Designing a minibinder for an archaemetzincin protease

A metalloprotease cleft asks a binder to satisfy two kinds of chemistry at once. Its backbone edges, histidines and glutamates need hydrogen-bond partners, while the aromatic and aliphatic side chains around them offer greasy surface to cover. The target here was an archaemetzincin family zinc-dependent metalloprotease from Desulfovermiculus.

Target sequence: MQAKILVTSLCTPPPSSLEPVRLAVSQAFGSPATTAPLLQDIEFAYHFSRNQYHSTSILSALDQAAARDWLKILALADVDLFIPILTHVFGEAQMGGRAAMISTYRLGDGLPDSKAGSIFEQRVTKEALHELGHTFYLKHCPDPACIMHYCRSLKDVDHKSQSFCRYCRILMDEEIARLLADDS

Starting binder, 65 residues: QRFYDLERDIEILRDMIKKFRNGNPFGYQSEEEELTDEETLEKMEKLLEKVEKEYEELMREEARQ

The two are predicted to dock like this:
């Protein structure tokens, strides 16, 4: 298998969600997913007045730091993320690029459980798969059950499945095949 | 620090606007209403103008002191 996906933690200690996410990523793409450290810190992306981290800058750093033979990079953070025109994001990805990331900072909202609860773990997995989908050129899907559906609330995240719909799956599989066939 | 934040915001917005004009470079999840590509670019350009004006005003205030 030449295609491999890096799943990396931006927090210390790594979150308990790291391994469930690694497994879900490996299953969804049929490629090995490996956990390993990549970035030493993300303080370069900190915004003082927001008390948030600029996700786009972190994605660029992940792409620059990763060895060129990684197909995709997925990072998990526990700090709040932003893009300047938004108050926050749950995650961001490079459309057709290598890097995606999510934040767990807000994914426990409204839950009586610890961050290790079943609903919390499902939210983390769904957001991870969603952002990785963007790296394969997948745009938002109008099917509210598809992992690529744009969710405006955690309630919407809880209602969608952990699966790509048939159309998104076909598009994603075509892009994976294209990437694996690239000159070597 | 306000100068640091403003300079970073300007740099970020200029880079994103440039990339966006060559095709949408990113996807995201947020609780806010989903924007079209055109709406996103317009908001970035409008925000850049606001931040640039704030930065210029801050520079003028510092020069008077």
């Amino acid at each position: 298998m030449q295609a491999k996906i890096l799943v990396t933690s931006l927090c210390t200690p790594p979150p308990s969600s790291l391994e469930p996410v690694r497994l879900a990523v490996s299953q969804a793409f049929g490629s090995p997913a490996t956990t390993a450290p990549l970035l030493q810190d993300i303080e370069f992306a900190y915004h003082f007045s927001r008390n948030q981290y600029h996700s786009t800058s972190i994605l660029s750093a992940l792409d620059q730091a990763a060895a060129r033979d990684w197909l995709k990079i997925l990072a998990l953070a526990d700090v709040d993320l932003f893009i300047p025109i938004l108050t926050h994001v749950f995650g961001e990805a490079q459309m057709g690029g290598r890097a995606a990331m999510i934040s767990t900072y807000r994914l426990g909202d409204g839950l009586p459980d610890s961050k290790a609860g079943s609903i919390f773990e499902q939210r983390v997995t769904k957001e991870a798969l969603h952002e990785l989908g963007h790296t394969f050129y997948l745009k938002h899907c109008p099917d509210p059950a598809c992992i690529m559906h744009y969710c405006r609330s955690l309630k919407d995240v809880d209602h969608k499945s952990q699966s790509f719909c048939r159309y998104c799956r076909i598009l994603m599989d075509e892009e994976i095949a294209r990437l694996l066939a690239d000159d070597s | 620090q306000r100068f640091y934040d403003l300079e970073r915001d300007i740099e970020i917005l200029r880079d994103m606007i440039k990339k966006f004009r060559n095709g949408n470079p990113f996807g995201y999840q947020s609780e806010e209403e989903e924007l079209t590509d055109e709406e996103t670019l317009e908001k970035m350009e409008k925000l850049l103008e606001k931040v640039e004006k704030e930065y210029e005003e801050l520079m003028r205030e510092e020069a008077r002191q």

The binder's first helix lay against target H47, F48, H54 and P84, and its second against target I85. Between them, a short strand paired with the target's strand around G91 and led into a loop beside target T87, H88 and Y150. All structures and effects described here were computed, and none was measured in an experiment. Every mutation was made in the binder, and the residues it is said to touch are the target's.

The first variant was E32I. This loop glutamate lay against target L86 and T87 and hydrogen-bonded to both the side chain and backbone of T87. The mutation was expected to hurt. Isoleucine still touched L86 but lost T87, probably because a hydrocarbon side chain cannot accept hydrogen bonds.

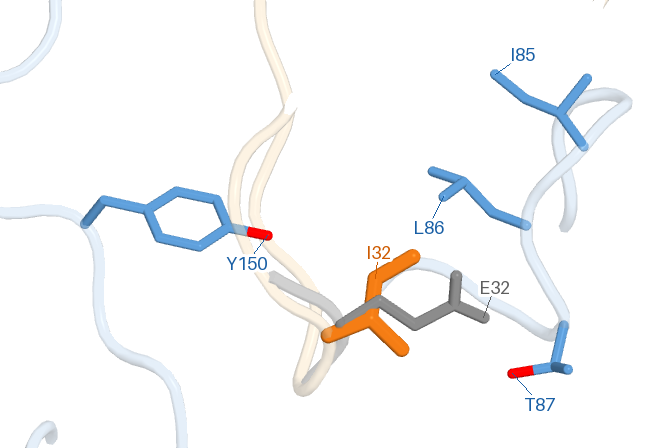
E32I near target L86, T87 and Y150, with the old side chain gray, the new one orange and target residues blue. Each close-up shows one of several predicted models, with close polar atoms joined by dashes; only those that persist from model to model count as bonds in the text.

L13Q changed a first-helix leucine that rested on target P84. Predicted affinity fell. Glutamine only grazed the proline, and binder Y4 and D5 lost their packing against target F48, so the helix may have been seated less well.

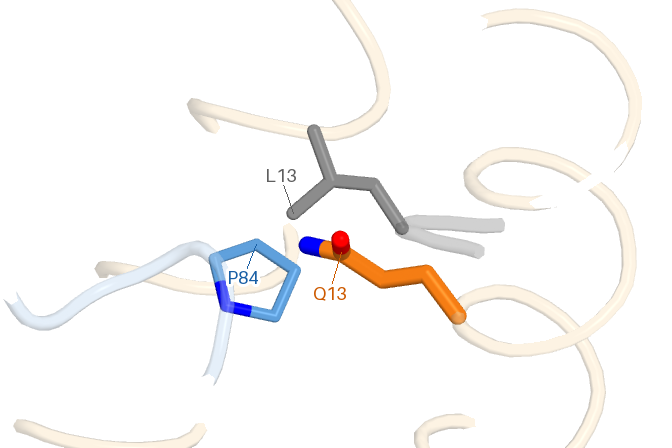
L13Q beside target P84.

Y4F and S30K came together. Binder Y4 touched target F48, while S30 touched V89 and hydrogen-bonded to the H88 backbone and to Y150. The modelled interface deteriorated sharply. F4 found no stable partner, K30 lay against L86 and V89 without serine's hydrogen bonds, and binder Q29 lost its backbone pairing with target G91. Lysine may have crowded the end of the strand, but the effects of the two mutations could not be separated.

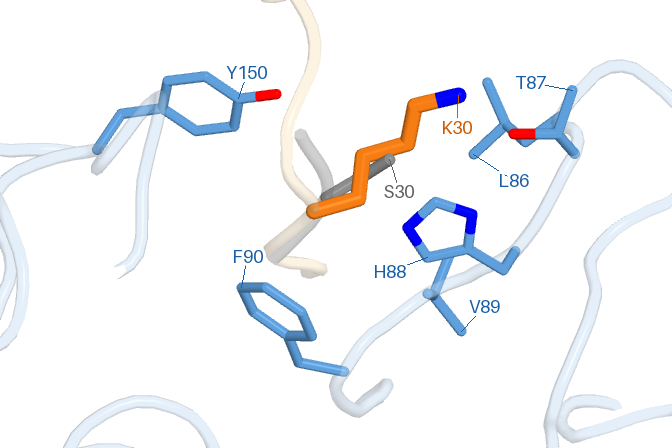
S30K among target L86, H88, V89 and Y150.

E31P replaced a loop glutamate that hydrogen-bonded to target H88 and touched F90 and R152. Predicted affinity rose, and this variant became the running best. Proline lay against H88 and F90 and formed a backbone hydrogen bond to R152, while binder Q29 exchanged its bond to target H130 for bonds to E127 and K160. Proline restricts the backbone and may have held the loop in a suitable shape.

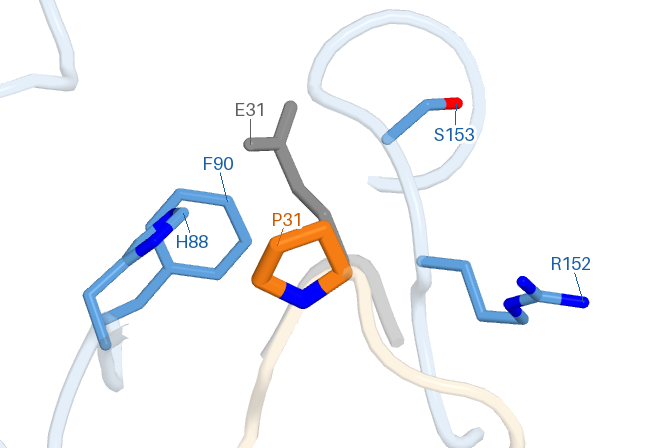
E31P with target H88, F90 and R152.

E32D shortened the acidic side chain that engaged target L86 and T87. Predicted affinity was about the same, and the mutation was set aside. Aspartate kept the hydrogen bonds that isoleucine had lost, suggesting that the carboxylate mattered more than its reach.

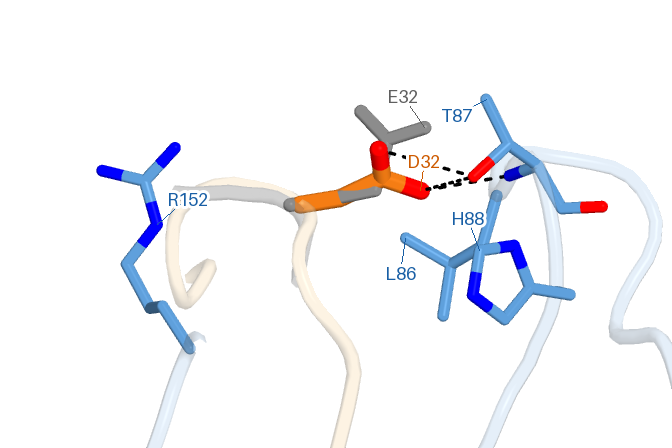
E32D next to target L86 and T87.

In the first helix, R8F replaced an arginine that hydrogen-bonded to the backbone of target Y46. The modelled interface improved, and F8 joined P31 in the running best. The ring settled against A45, Y46 and H54, and binder Y4 took over bonding to the Y46 backbone. The likely benefit was added surface burial while that backbone still had a polar partner.

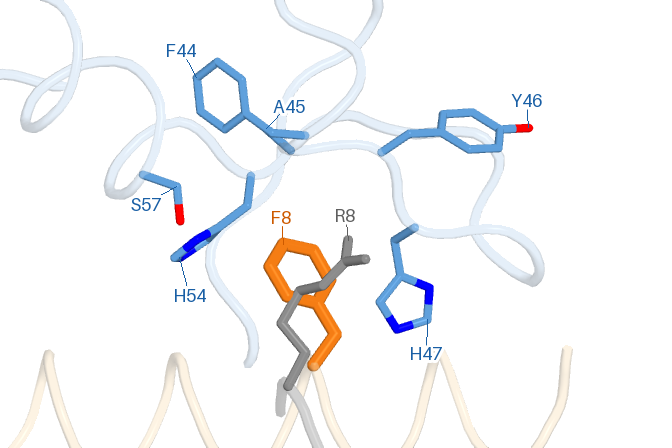
R8F beside target A45, Y46 and H54.

M16E put a charge in place of a methionine touching target H54, T56 and P84. It was expected neither to help nor to hurt appreciably, and was not kept. Glutamate made only a faint contact with T56, so methionine's packing apparently contributed little.

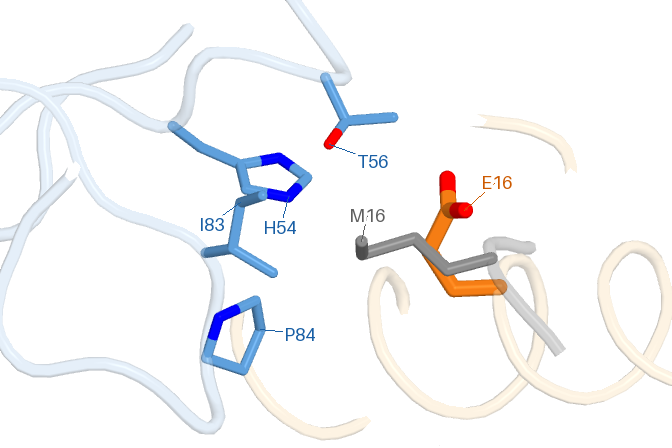
M16E with target H54, T56 and P84.

Q29H altered a strand residue deep in the cleft. Glutamine paired through its backbone with target F90 and G91 and hydrogen-bonded to E127, E131, C151 and K160. Predicted affinity hardly changed, and Q29 stayed. Histidine lost K160 and a contact with H130 but preserved the other hydrogen bonds, which probably explained the tolerance.

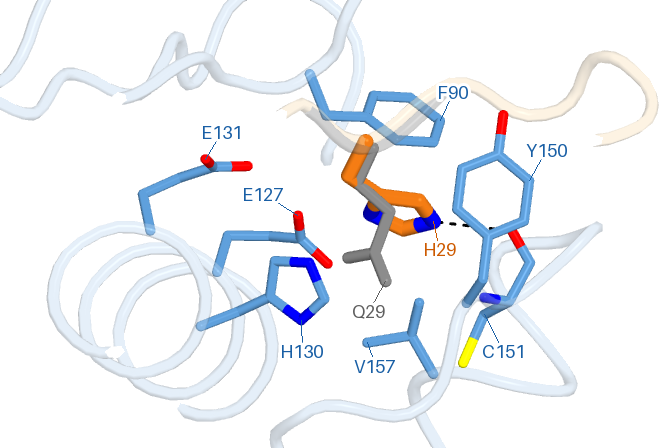
Q29H among target F90, E127, H130, E131 and C151.

The next variant combined Y28P and E34D. Binder Y28 lay against target I83, L86, V89 and Y150, with a backbone bond to H140, and E34 touched H140 and Y150. Predicted affinity fell steeply. D34 retained both partners, but P28 kept only I83, and binder Q29 lost its bonds to target E127 and E131. Proline lacks both the broad ring of tyrosine and a backbone NH, making it the likelier cause, although this pair alone could not establish that.

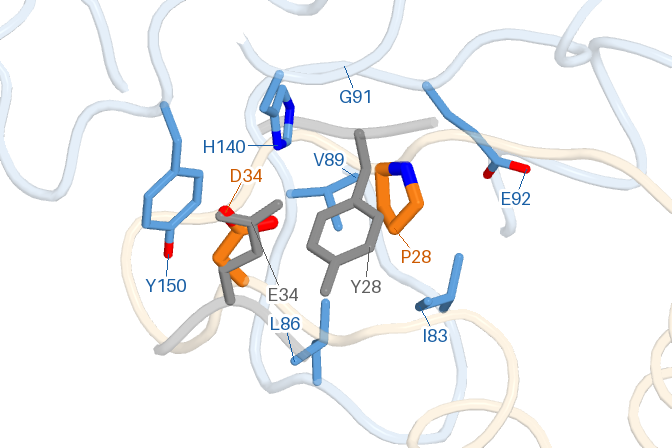
Y28P and E34D with target I83, L86, V89, H140 and Y150.

F8W enlarged the ring resting on target A45, Y46 and H54. This was expected to reduce affinity. Tryptophan touched A45 and H47 but left Y46 and H54, while binder Y4 and D5 lost hydrogen bonds to the backbone of target Y46 and F48, respectively. The indole was probably too bulky to sit as phenylalanine had.

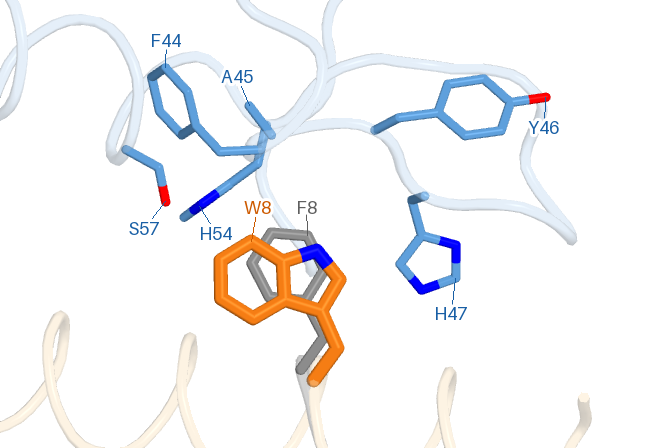
F8W near target A45, Y46, H47 and H54.

M16E was then paired with F26L, changing the methionine against target H54, T56 and P84 and a strand phenylalanine against I83 and E92. The modelled interface was no better or worse, and neither mutation was kept. E16 hydrogen-bonded to T56 and L26 still touched I83, so an aromatic ring at position 26 seemed dispensable.

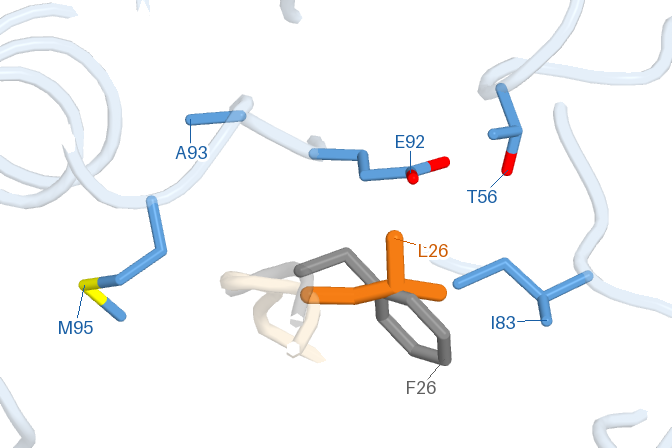
F26L with target T56, I83 and E92.

F8Q and P31D made two positions polar, replacing the ring against target A45, Y46 and H54 and the proline against H88 and F90. The pair was expected to hurt considerably. Q8 hydrogen-bonded to the Y46 backbone and D31 to H88, much as the original arginine and glutamate had, but packing against A45, H54 and H88 disappeared. These hydrogen bonds apparently could not replace the rings' fit, though each mutation's share was unknown.

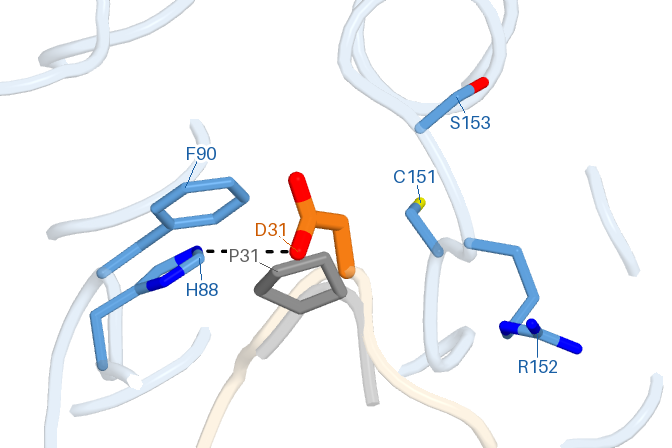
P31D beside target H88, F90 and R152.

I12S shrank a first-helix residue that touched target H54, F82 and P84. Predicted affinity remained roughly level, and I12 stayed. Serine scarcely reached H54 and P84, and the contacts did not explain why this loss cost so little.

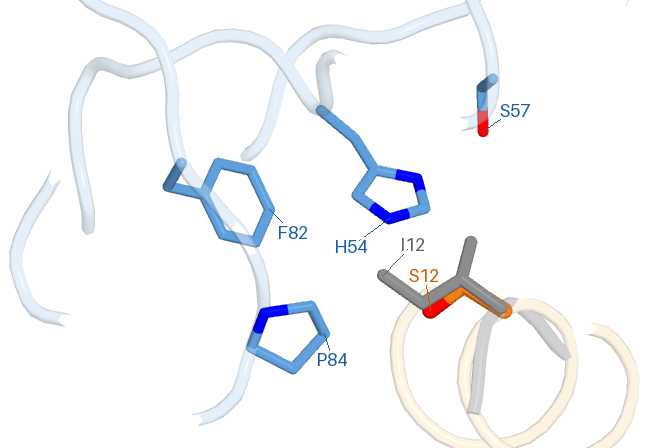
I12S facing target H54, F82 and P84.

In the second helix, K43L replaced a lysine lying against target I85. The modelled interface was essentially unchanged, so the mutation was dropped. Leucine touched the same residue, presumably doing what the hydrocarbon stem of lysine already did.

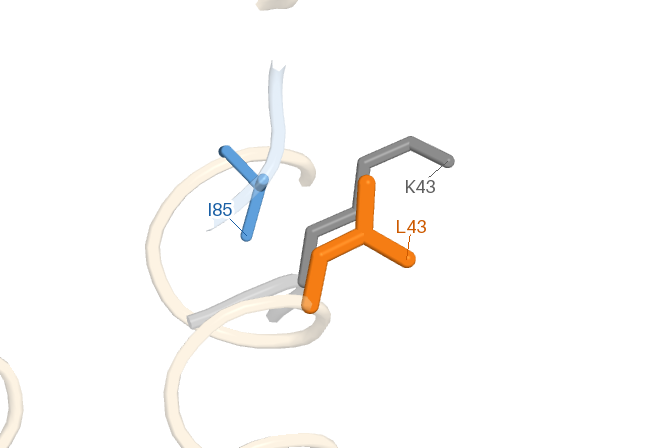
K43L beside target I85.

D9M was combined with E32D. Binder D9 hydrogen-bonded to target H47, and E32 engaged L86 and T87. The pair was expected to enhance affinity, and both entered the running best. Methionine spanned H47, F82 and P84, while D32 preserved the loop's contacts. Since E32D alone had been neutral in an earlier design, the gain probably came from methionine covering this largely nonpolar patch.

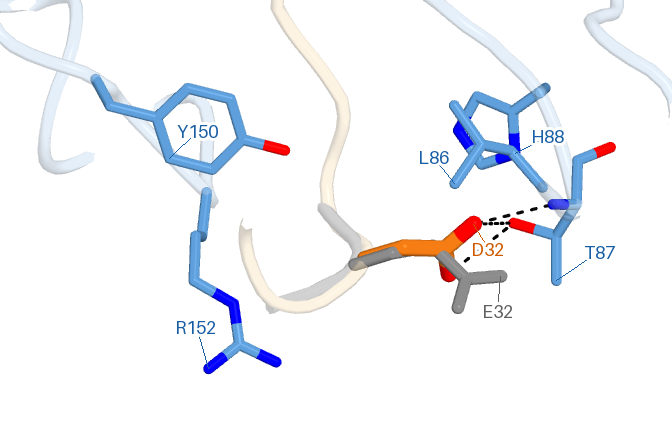
E32D with target L86, T87 and Y150.

F26W enlarged the strand phenylalanine, which by then rested on target T56. Predicted affinity showed no real change, and F26 remained. Tryptophan likewise touched only T56, so its extra area seemed to go unused.

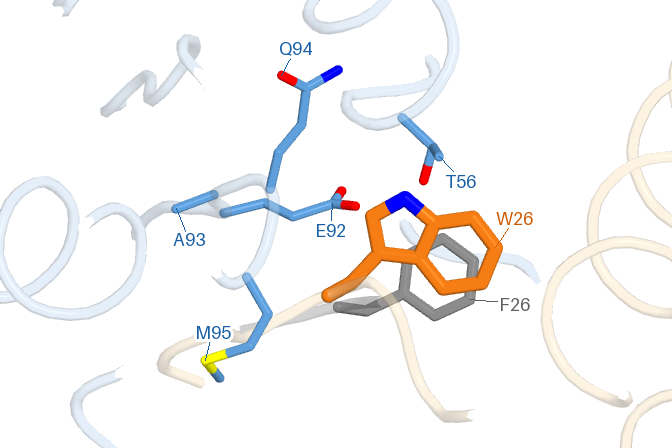
F26W near target T56, E92 and M95.

L13Q was tried again, with the leucine still against target P84. This time the modelled interface held about steady, and the mutation was not adopted. Glutamine maintained contact with P84, and the helix stayed against target F48. F8 and M9 may have anchored it enough to absorb a change that had earlier been unfavorable.

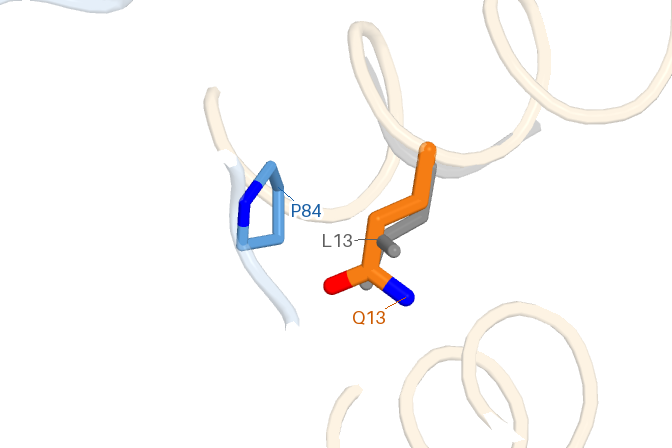
L13Q against target P84, in the binder carrying F8 and M9.

E34D on its own shortened the glutamate that hydrogen-bonded to target H140 and touched Y150. It was expected to make little difference and was not kept. Aspartate retained both interactions, which supported Y28P as the main source of the earlier pair's large loss.

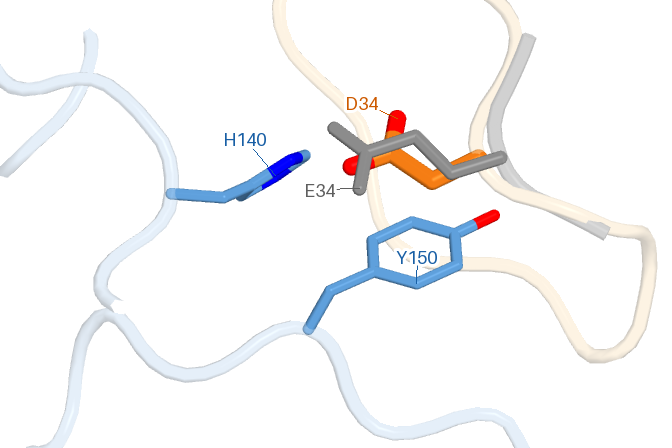
E34D with target H140 and Y150.

The best design overall carried R8F, D9M, E31P and E32D. Its modelled interface was confidently predicted and far better than that of the starting binder.

Final sequence: QRFYDLEFMIEILRDMIKKFRNGNPFGYQSPDEELTDEETLEKMEKLLEKVEKEYEELMREEARQ

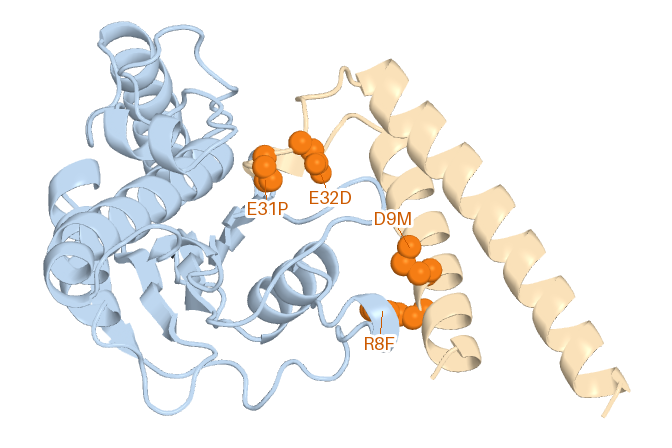
The final complex, with the target pale blue, the binder pale orange and side chains that differ from the start as orange spheres.

For this target, the predictions favored nonpolar side chains of suitable size on the first helix: phenylalanine at binder position 8 against target A45, Y46 and H54, and probably methionine at 9 across H47, F82 and P84. In the cleft, they favored a strand with intact backbone pairing, tyrosine at 28, and a polar residue such as glutamine or histidine at 29. The following loop did best with proline at 31 against target H88 and F90 and either acidic residue at 32 for T87. Serine at 30 and tyrosine at 4 appeared worth keeping, although they were only changed together.

Binder positions 12, 16, 26, 34 and 43 tolerated the substitutions tried, while tolerance at 13 depended on the surrounding design. The predictions argued against tryptophan at 8, isoleucine at 32 and, by inference, proline at 28, as well as the pairs Y4F with S30K and F8Q with P31D. Overall, they favored covering the target's nonpolar patches while preserving hydrogen bonds along its strand and at T87.